Nanobody design against an InsH transposase domain

The target is the N-terminal domain-containing protein of an InsH transposase from Clostridia; the sequence shown may be a single domain of it. The site is a helical surface mixing hydrophobic, polar and charged side chains.

Target sequence: MLGAWRSHSDYQSFLVENIQPIYASDKNRVLQFSEALSKLYNLDLDVLKPVLEPYYSNTGSPAKNQPEVFRSFVLMSLLKCHSITKWVYMLHHDDLLCYMIGVSPDNIPGVGTHYDLINRL

Starting nanobody: QVQLVESGGGLVQAGGSLRLSCAASGYTSSIVWTGWYRQAPGKERELVAGIIVTSGKTYYADSVKGRFTISRDNAKNTVYLQMNSLKPEDTAVYYCAALVAGYIFFDYWGQGTQVTVSS

This is the structural model for those sequences.
Amino acid sequence: MLGAWRSHSDYQSFLVENIQPIYASDKNRVLQFSEALSKLYNLDLDVLKPVLEPYYSNTGSPAKNQPEVFRSFVLMSLLKCHSITKWVYMLHHDDLLCYMIGVSPDNIPGVGTHYDLINRL
Amino acid sequence: QVQLVESGGGLVQAGGSLRLSCAASGYTSSIVWTGWYRQAPGKERELVAGIIVTSGKTYYADSVKGRFTISRDNAKNTVYLQMNSLKPEDTAVYYCAALVAGYIFFDYWGQGTQVTVSS
């Protein structure tokens, strides 16, 4: 079953709240991702929740952070990374990438979590 | 495509108050964050206060906490900085800035307004 789903507006607030201190100290670090930031900020995944719900079982542990894993694949594609293992490594080494997908650096979806979404769809 | 105009600066005695305004025009629906920076002569520009449009969450630099309040009037597309208990070290040019999520994330800046706090 789908677990807790952070809404689009909550994601937008999370993103701005967390990138603003980085922008304040080093705006070029943030603005190098200006196109990806805008695409992720405007990507409303809430419309996908009812479409995705049938792909999740009604038993077992709730699938957490599904919009965040979706954004992870979107950002991975925008940055032209073709390896989930390499991508998860990059997430562990760059807090800005974590904020862009909607997670804190201490709650990064692992390689297995990424493959779980692929296999479900 | 966003213009920001500051107003409300001036000369004030220590302990006094000022209210700065930042009026936004243009494609304001894409503004995601607005804030106030200040720059004193010979110093780097520093973030003083900010507000996230969607949540209303605010940020304050430690040096102004409890003295300054940022607020937003969505109907007027205007952000305010209420500055109380002003000190000579608050003397600076105050700039309004906005982050805009249009085709790209981009920042827009006003021309600045001078705040001078005499002892």

All structures and binding effects here are computed, not measured, and may be mistaken. Numbering is sequential along each chain, not an antibody scheme. Changes are always in the nanobody, and each variant is compared with the baseline, the best design so far.

1. Tyrosine in place of Ala101 with valine in place of Ile104 shifts predicted binding very unfavorably. In the baseline these CDR3 residues lie against target Tyr41 and target Ser34 and Glu35, respectively. The variant has no reliable placement, so crowding by the tyrosine is only a guess.

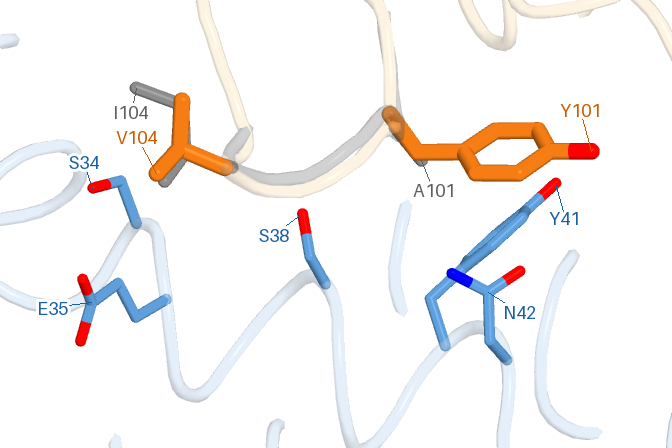
Tyrosine 101 and valine 104 near target Ser34, Glu35 and Tyr41, with old side chains gray, new ones orange and target residues blue. These views use one predicted model apiece and draw its polar contacts as dashes; a bond that most other predictions lack is treated as absent in the text.

2. Carrying histidine in place of Tyr103 and asparagine in place of Asp107, the modelled complex appears less stable than the baseline. Position 103 only grazes target Ser38 either way. Asn107 stays on target Tyr23 and hydrogen-bonds to target Gln20, but loses the salt bridge to target Lys27. Nanobody contacts at Val32, Thr54 and Leu99 also go, so charge may not be the whole story.

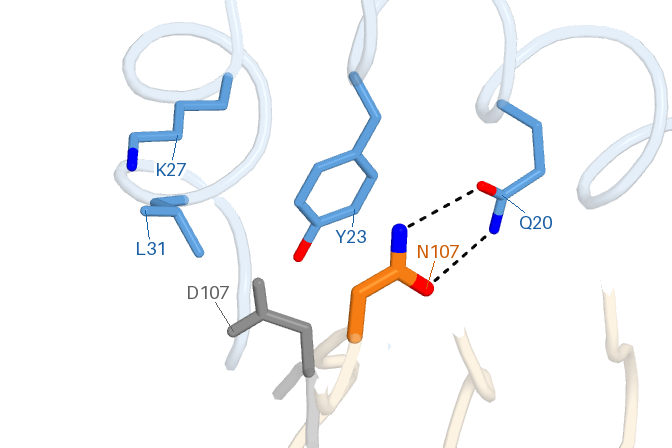
Asparagine 107 with target Gln20, Tyr23 and Lys27.

3. With threonine in place of Ala101 and serine in place of Tyr103, predicted binding deteriorates sharply, and no dependable complex emerges. Threonine brings a polar branch to where a methyl meets target Tyr41, while Tyr103 has little contact to lose. The contacts do not settle the cause.

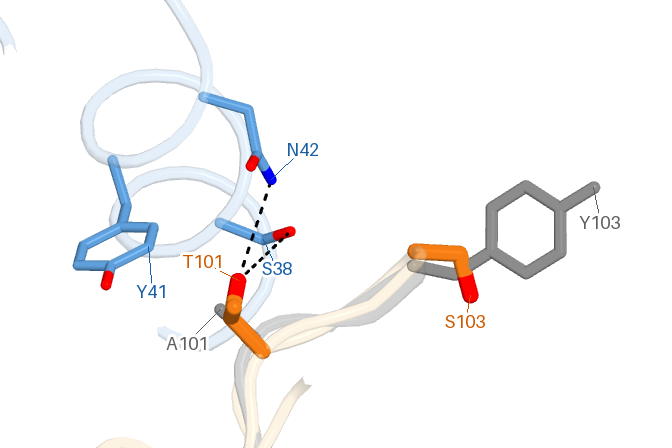
Threonine 101 and serine 103 near target Ser38, Tyr41 and Asn42.

4. Serine in place of Thr54 with tyrosine in place of Phe105 moves predicted binding far in the unfavorable direction, leaving the docking uncertain. Thr54, in CDR2, hydrogen-bonds to target Ser13, as serine in principle could. Phe105 nestles among target Ile19, Ser34, Leu37, Ser38 and Tyr41, a largely nonpolar spot that may not accommodate an added hydroxyl.

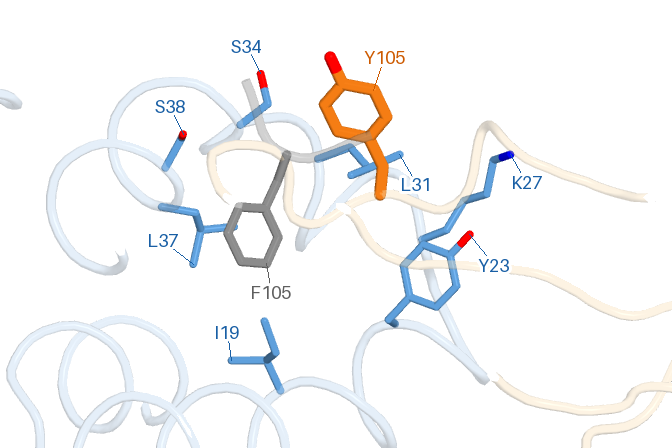
Tyrosine 105, overlaid on the baseline pose, near target Ile19, Ser34 and Leu37.

5. With tyrosine in place of Trp33 and serine in place of Phe105, the complex looks much less stable in the prediction, which finds no convincing arrangement. Trp33, in CDR1, covers target Val16 and Gln20. Both changes remove nonpolar surface, and either could be responsible.

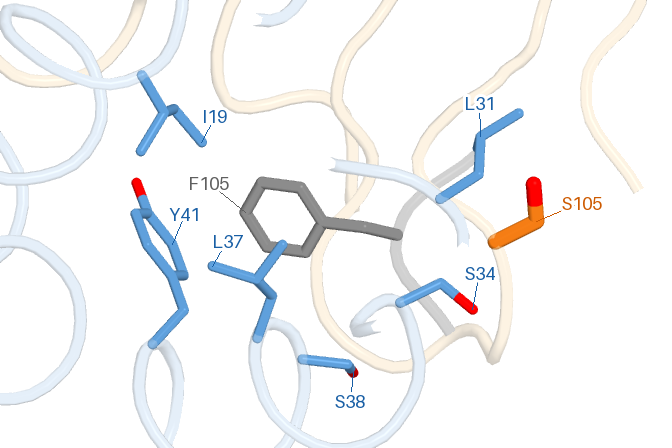
Serine 105 near target Ile19, Leu37 and Tyr41.

6. For phenylalanine in place of Trp33 and histidine in place of Phe105, predicted binding falls steeply, again without a trustworthy pose. Keeping rings at both positions is not enough, perhaps because phenylalanine covers less of target Val16 and Gln20, or because histidine is too polar beside target Ile19 and Leu37.

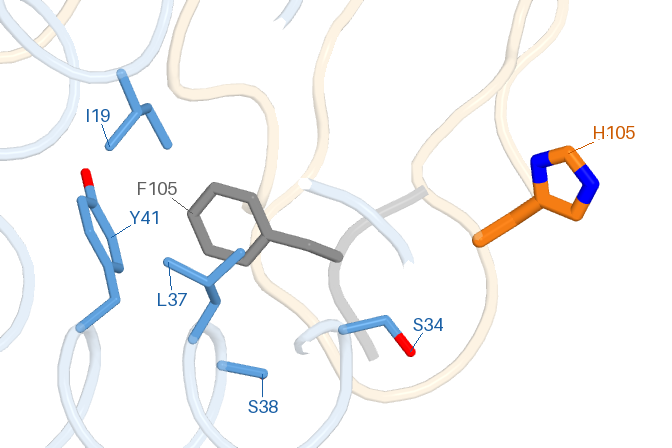
Histidine 105, overlaid on the baseline pose, near target Ile19, Leu37 and Tyr41.

7. Isoleucine in place of Thr54 with tyrosine in place of Phe105 shifts computed binding strongly for the worse, and the nanobody cannot be placed with assurance. Isoleucine cannot make the side-chain hydrogen bond to target Ser13. Still, tyrosine 105 has now fared badly with different partners, making it the likelier cause.

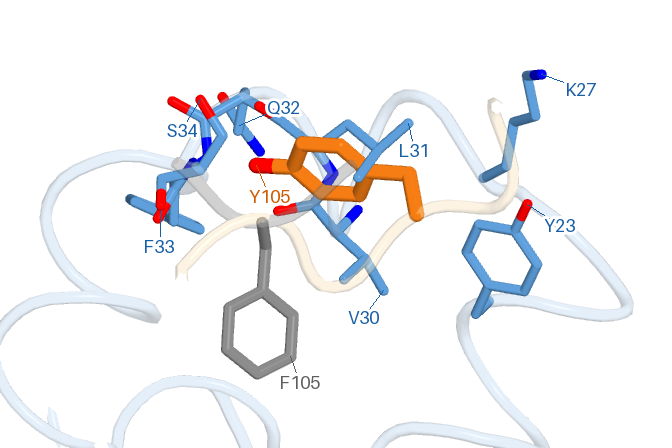
Tyrosine 105, overlaid on the baseline pose, near target Tyr23, Leu31 and Ser34.

8. Carrying asparagine in place of Gly102 and threonine in place of Tyr103, the modelled complex appears far less stable and is poorly defined. The Gly102 backbone hydrogen-bonds to target Ser38, which Tyr103 just brushes. The loop may need glycine's small size or backbone freedom here.

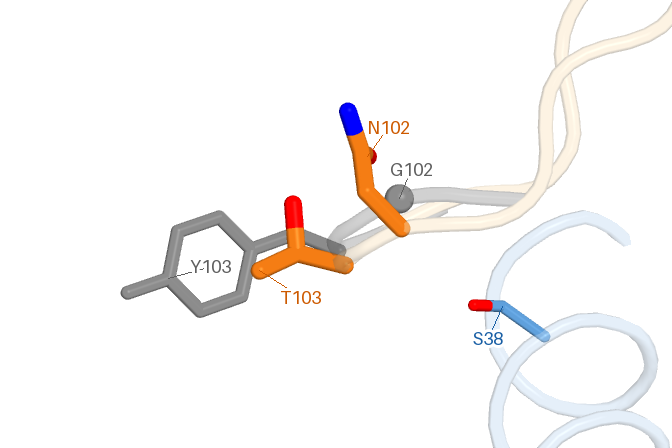
Asparagine 102 and threonine 103 near target Ser38.

9. With aspartate in place of Ser55 and arginine in place of Ile104, predicted binding improves. Arginine's long stem keeps the packing on target Ser34 and Glu35, while its charged tip adds a salt bridge to Glu35, which also gains a hydrogen bond from nanobody Tyr103. Asp55 sits more closely on target Ser13, though near the like charge of target Glu17. The salt bridge is a plausible source of the gain, and both changes enter the baseline.

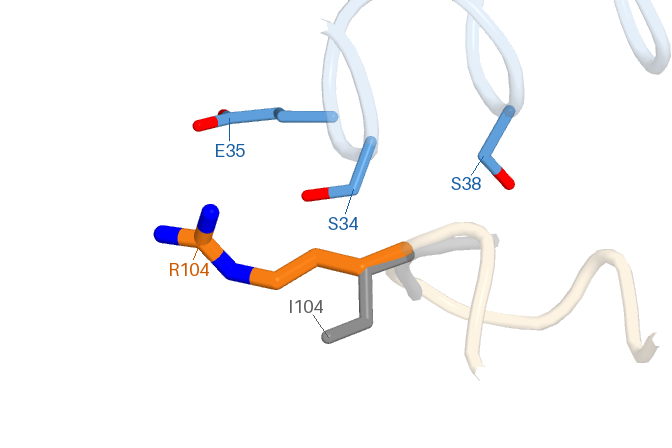
Arginine 104 with target Ser34, Glu35 and Ser38.

10. Glutamine in place of Asp55 with asparagine in place of Phe105 shifts predicted binding very unfavorably, with no credible pose. Glutamine should relieve any repulsion from target Glu17, so suspicion falls on putting a small amide where the phenyl ring meets target Ile19 and Leu37.

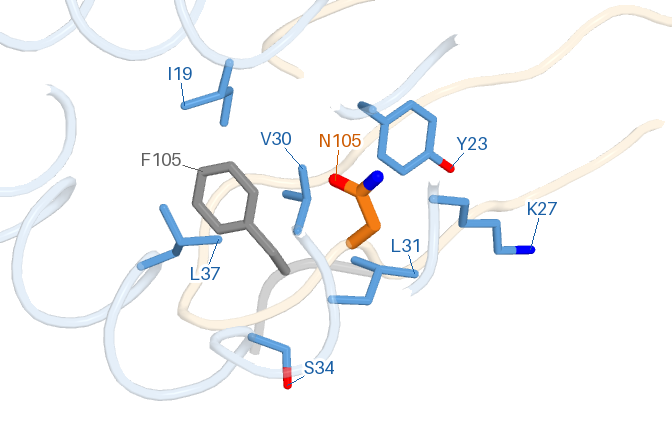
Asparagine 105, overlaid on the baseline pose, near target Ile19, Ser34 and Leu37.

11. With glycine in place of Leu99 and methionine in place of Tyr103, the computed complex seems much less stable, and its geometry is unresolved. Glycine has no side chain to rest on target Tyr23 and may loosen CDR3. Methionine cannot reproduce the tyrosine's hydrogen bond to target Glu35.

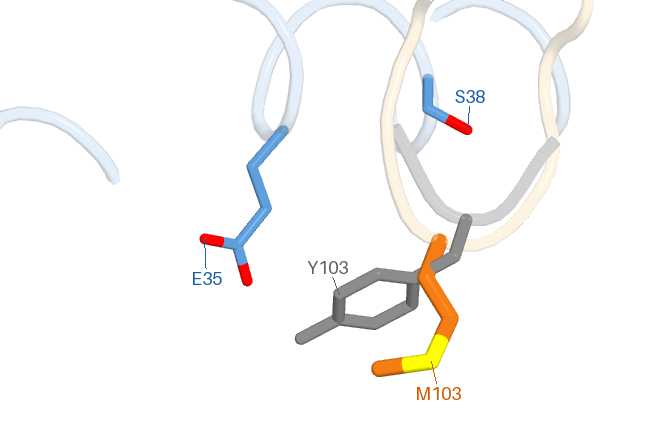
Methionine 103 near target Glu35 and Ser38.

12. For tryptophan in place of Leu99 and glutamate in place of Asp107, predicted binding strengthens. Where leucine reaches only target Tyr23, the indole also spans target Val16, Ile19 and Gln20. Glu107 keeps the packing and hydrogen bond with Tyr23 but not the salt bridge to target Lys27. Nanobody Phe105 trades packing on target Ser38 and Tyr41 for Tyr23, and the Ala101 backbone gains hydrogen bonds to target Ser38 and Asn42. Broader nonpolar burial probably helps, and both changes are carried forward.

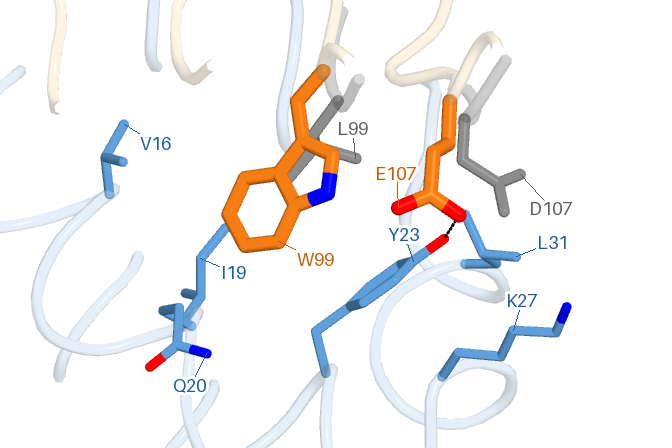
Tryptophan 99 and glutamate 107 with target Val16, Ile19, Gln20, Tyr23 and Lys27.

13. Tyrosine in place of Lys57 with methionine in place of Glu107 moves predicted binding sharply for the worse, and no reliable complex forms in the model. The changes remove both the CDR2 lysine that pairs with target Glu17 and the carboxylate suited to hydrogen-bonding with target Tyr23. Either loss could matter.

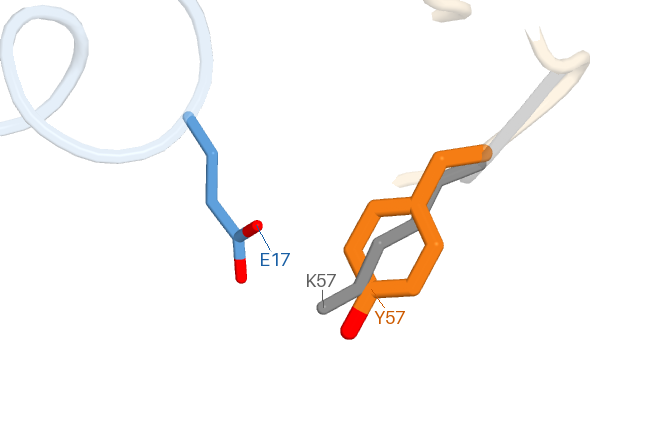
Tyrosine 57, overlaid on the baseline pose, near target Glu17.

14. Carrying phenylalanine in place of Val32 and tryptophan in place of Glu107, the modelled complex appears far less stable and has no settled orientation. Val32, in CDR1, fits against target Val16 and Tyr41, where a ring may be too large. Tryptophan also replaces the acidic partner of target Tyr23 with bulk.

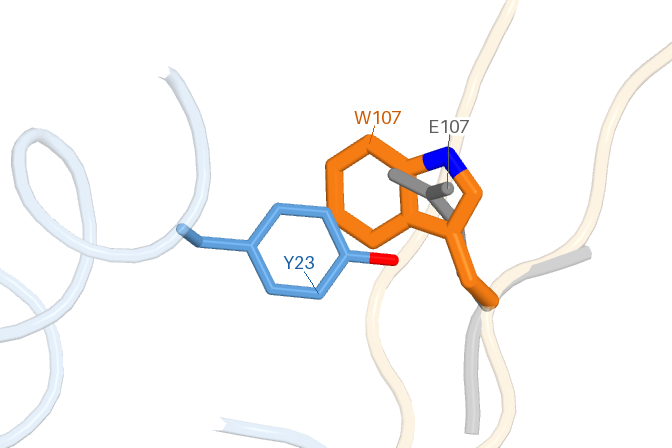
Tryptophan 107, overlaid on the baseline pose, near target Tyr23.

15. With glutamine in place of Asp55 and glycine in place of Arg104, predicted binding is essentially unchanged, and the baseline stays. Gln55 hydrogen-bonds to target Asp10 instead of Ser13. Glycine gives up the packing and the salt bridge to target Glu35, so that bridge looks dispensable, unless glutamine compensates. Tolerance of Gln55 here also points to Phe105 as the costly loss in variant 10.

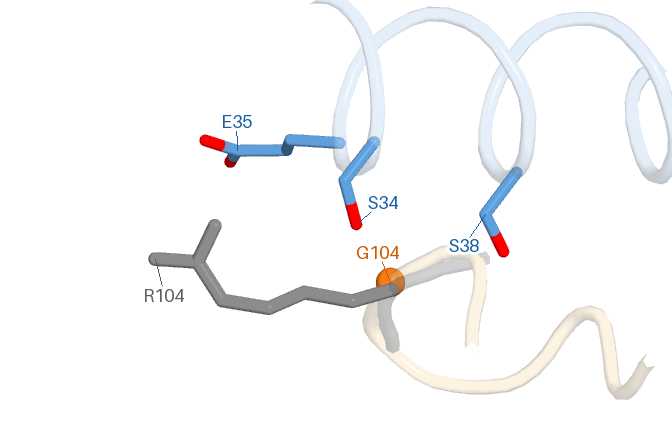
Glycine 104 near target Ser34, Glu35 and Ser38.

16. Tryptophan in place of Val32 with isoleucine in place of Glu107 shifts predicted binding heavily in the unfavorable direction, with no believable docking. As in variant 14, a large ring must fit beside target Val16 and Tyr41 while target Tyr23 loses its carboxylate partner. The two effects cannot be separated.

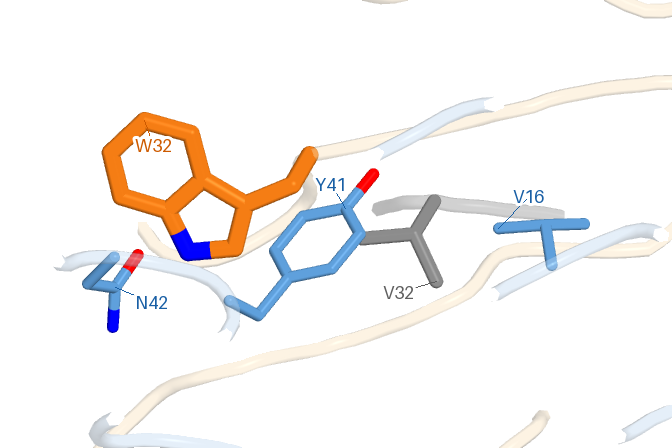
Tryptophan 32 near target Val16, Tyr41 and Asn42.

17. With valine in place of Ile52 and asparagine in place of Asp55, the computed complex appears about as stable as the baseline, which is retained. The shorter valine keeps target Val16 but no longer reaches target Glu17. Asn55 stays against target Ser13 and moves its hydrogen bond to Glu17, possibly offsetting the lost packing.

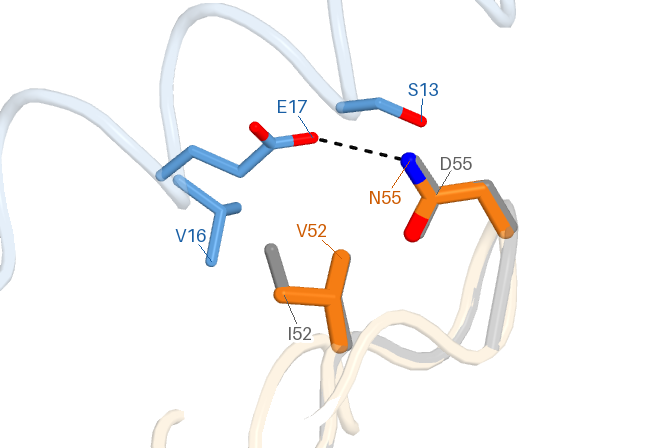
Valine 52 and asparagine 55 with target Ser13, Val16 and Glu17.

18. For phenylalanine in place of Trp99 and threonine in place of Ala101, predicted binding deteriorates greatly. Phenylalanine holds only target Tyr23, giving up target Val16, Ile19 and Gln20. Thr101 hydrogen-bonds to target Ser38 and Asn42 and stays on Tyr41, but nanobody Val32 leaves target Val16 and Lys57 loses its salt bridge. The smaller ring is a likely cause, although threonine 101 also appears in the much weaker prediction for variant 3.

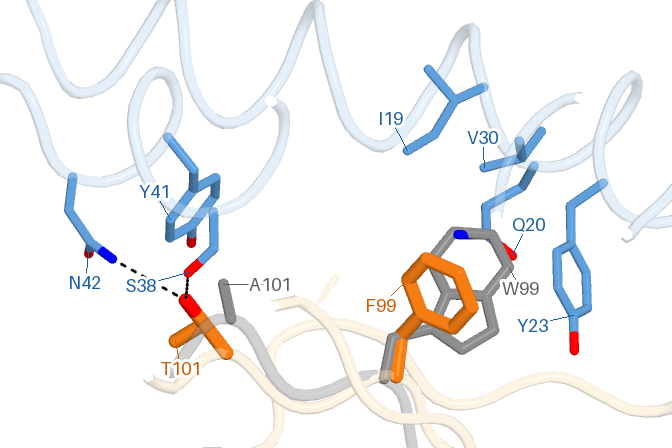
Phenylalanine 99 and threonine 101 with target Ile19, Tyr23, Ser38 and Tyr41.

19. Valine in place of Thr54 with leucine in place of Ala101 shifts predicted binding favorably. Valine gives up the hydrogen bond to target Ser13 but packs along target Ser9, Gln12 and Ser13. Leucine lies against target Ser38 and Tyr41 and keeps the backbone hydrogen bond to Asn42. Nanobody Tyr103 lets go of target Glu35, and backbone bonds to Ser38 rearrange. Better nonpolar fit may outweigh the lost polar contacts, and both changes are kept.

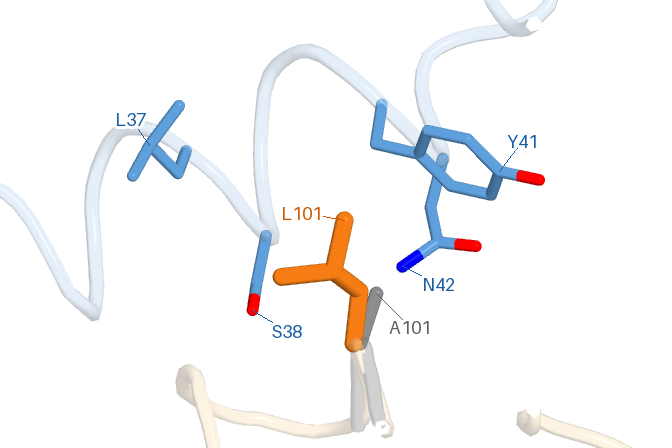
Leucine 101 with target Leu37, Ser38, Tyr41 and Asn42.

Variant 19 is the best design overall, with a confidently modelled interface and predicted binding far better than the start. It carries Val54, Asp55, Trp99, Leu101, Arg104 and Glu107.

Final nanobody: QVQLVESGGGLVQAGGSLRLSCAASGYTSSIVWTGWYRQAPGKERELVAGIIVVDGKTYYADSVKGRFTISRDNAKNTVYLQMNSLKPEDTAVYYCAAWVLGYRFFEYWGQGTQVTVSS

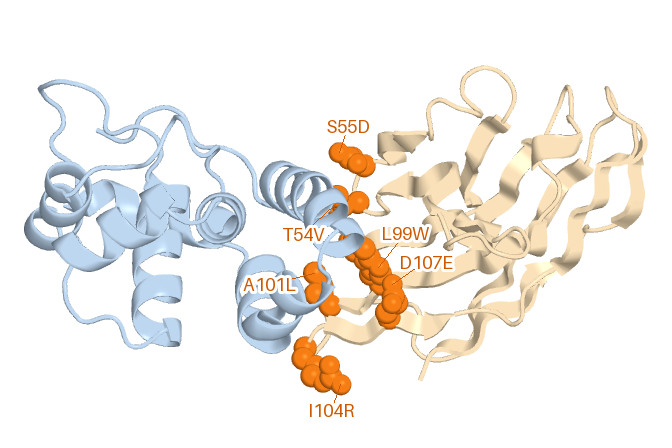
The final complex, with the target pale blue, the nanobody pale orange and changed side chains as orange spheres.

Because the changes come in pairs, preferences at single positions are inferences. The predictions favor broad nonpolar coverage of the target's helices: Trp99 across target Val16, Ile19, Gln20 and Tyr23, supported by Trp33 and a compact Val32, and Phe105 against target Tyr23, Leu31 and Ser34. They favor aliphatic side chains at 54 and 101, facing target Ser13 and Tyr41, with the CDR3 backbone bonding to target Ser34, Ser38 and Asn42.

Among polar contacts, they favor Lys57 opposite target Glu17 and an acidic residue at 107 beside target Tyr23. Positions 52, 55 and 104 look more forgiving, and Arg104 ends up packing on target Glu35 without the salt bridge. The things to avoid are polar replacements for Phe105, smaller residues at 33 or 99, large rings at 32, nonpolar residues at 107 and, more tentatively, replacing Gly102 or Tyr103.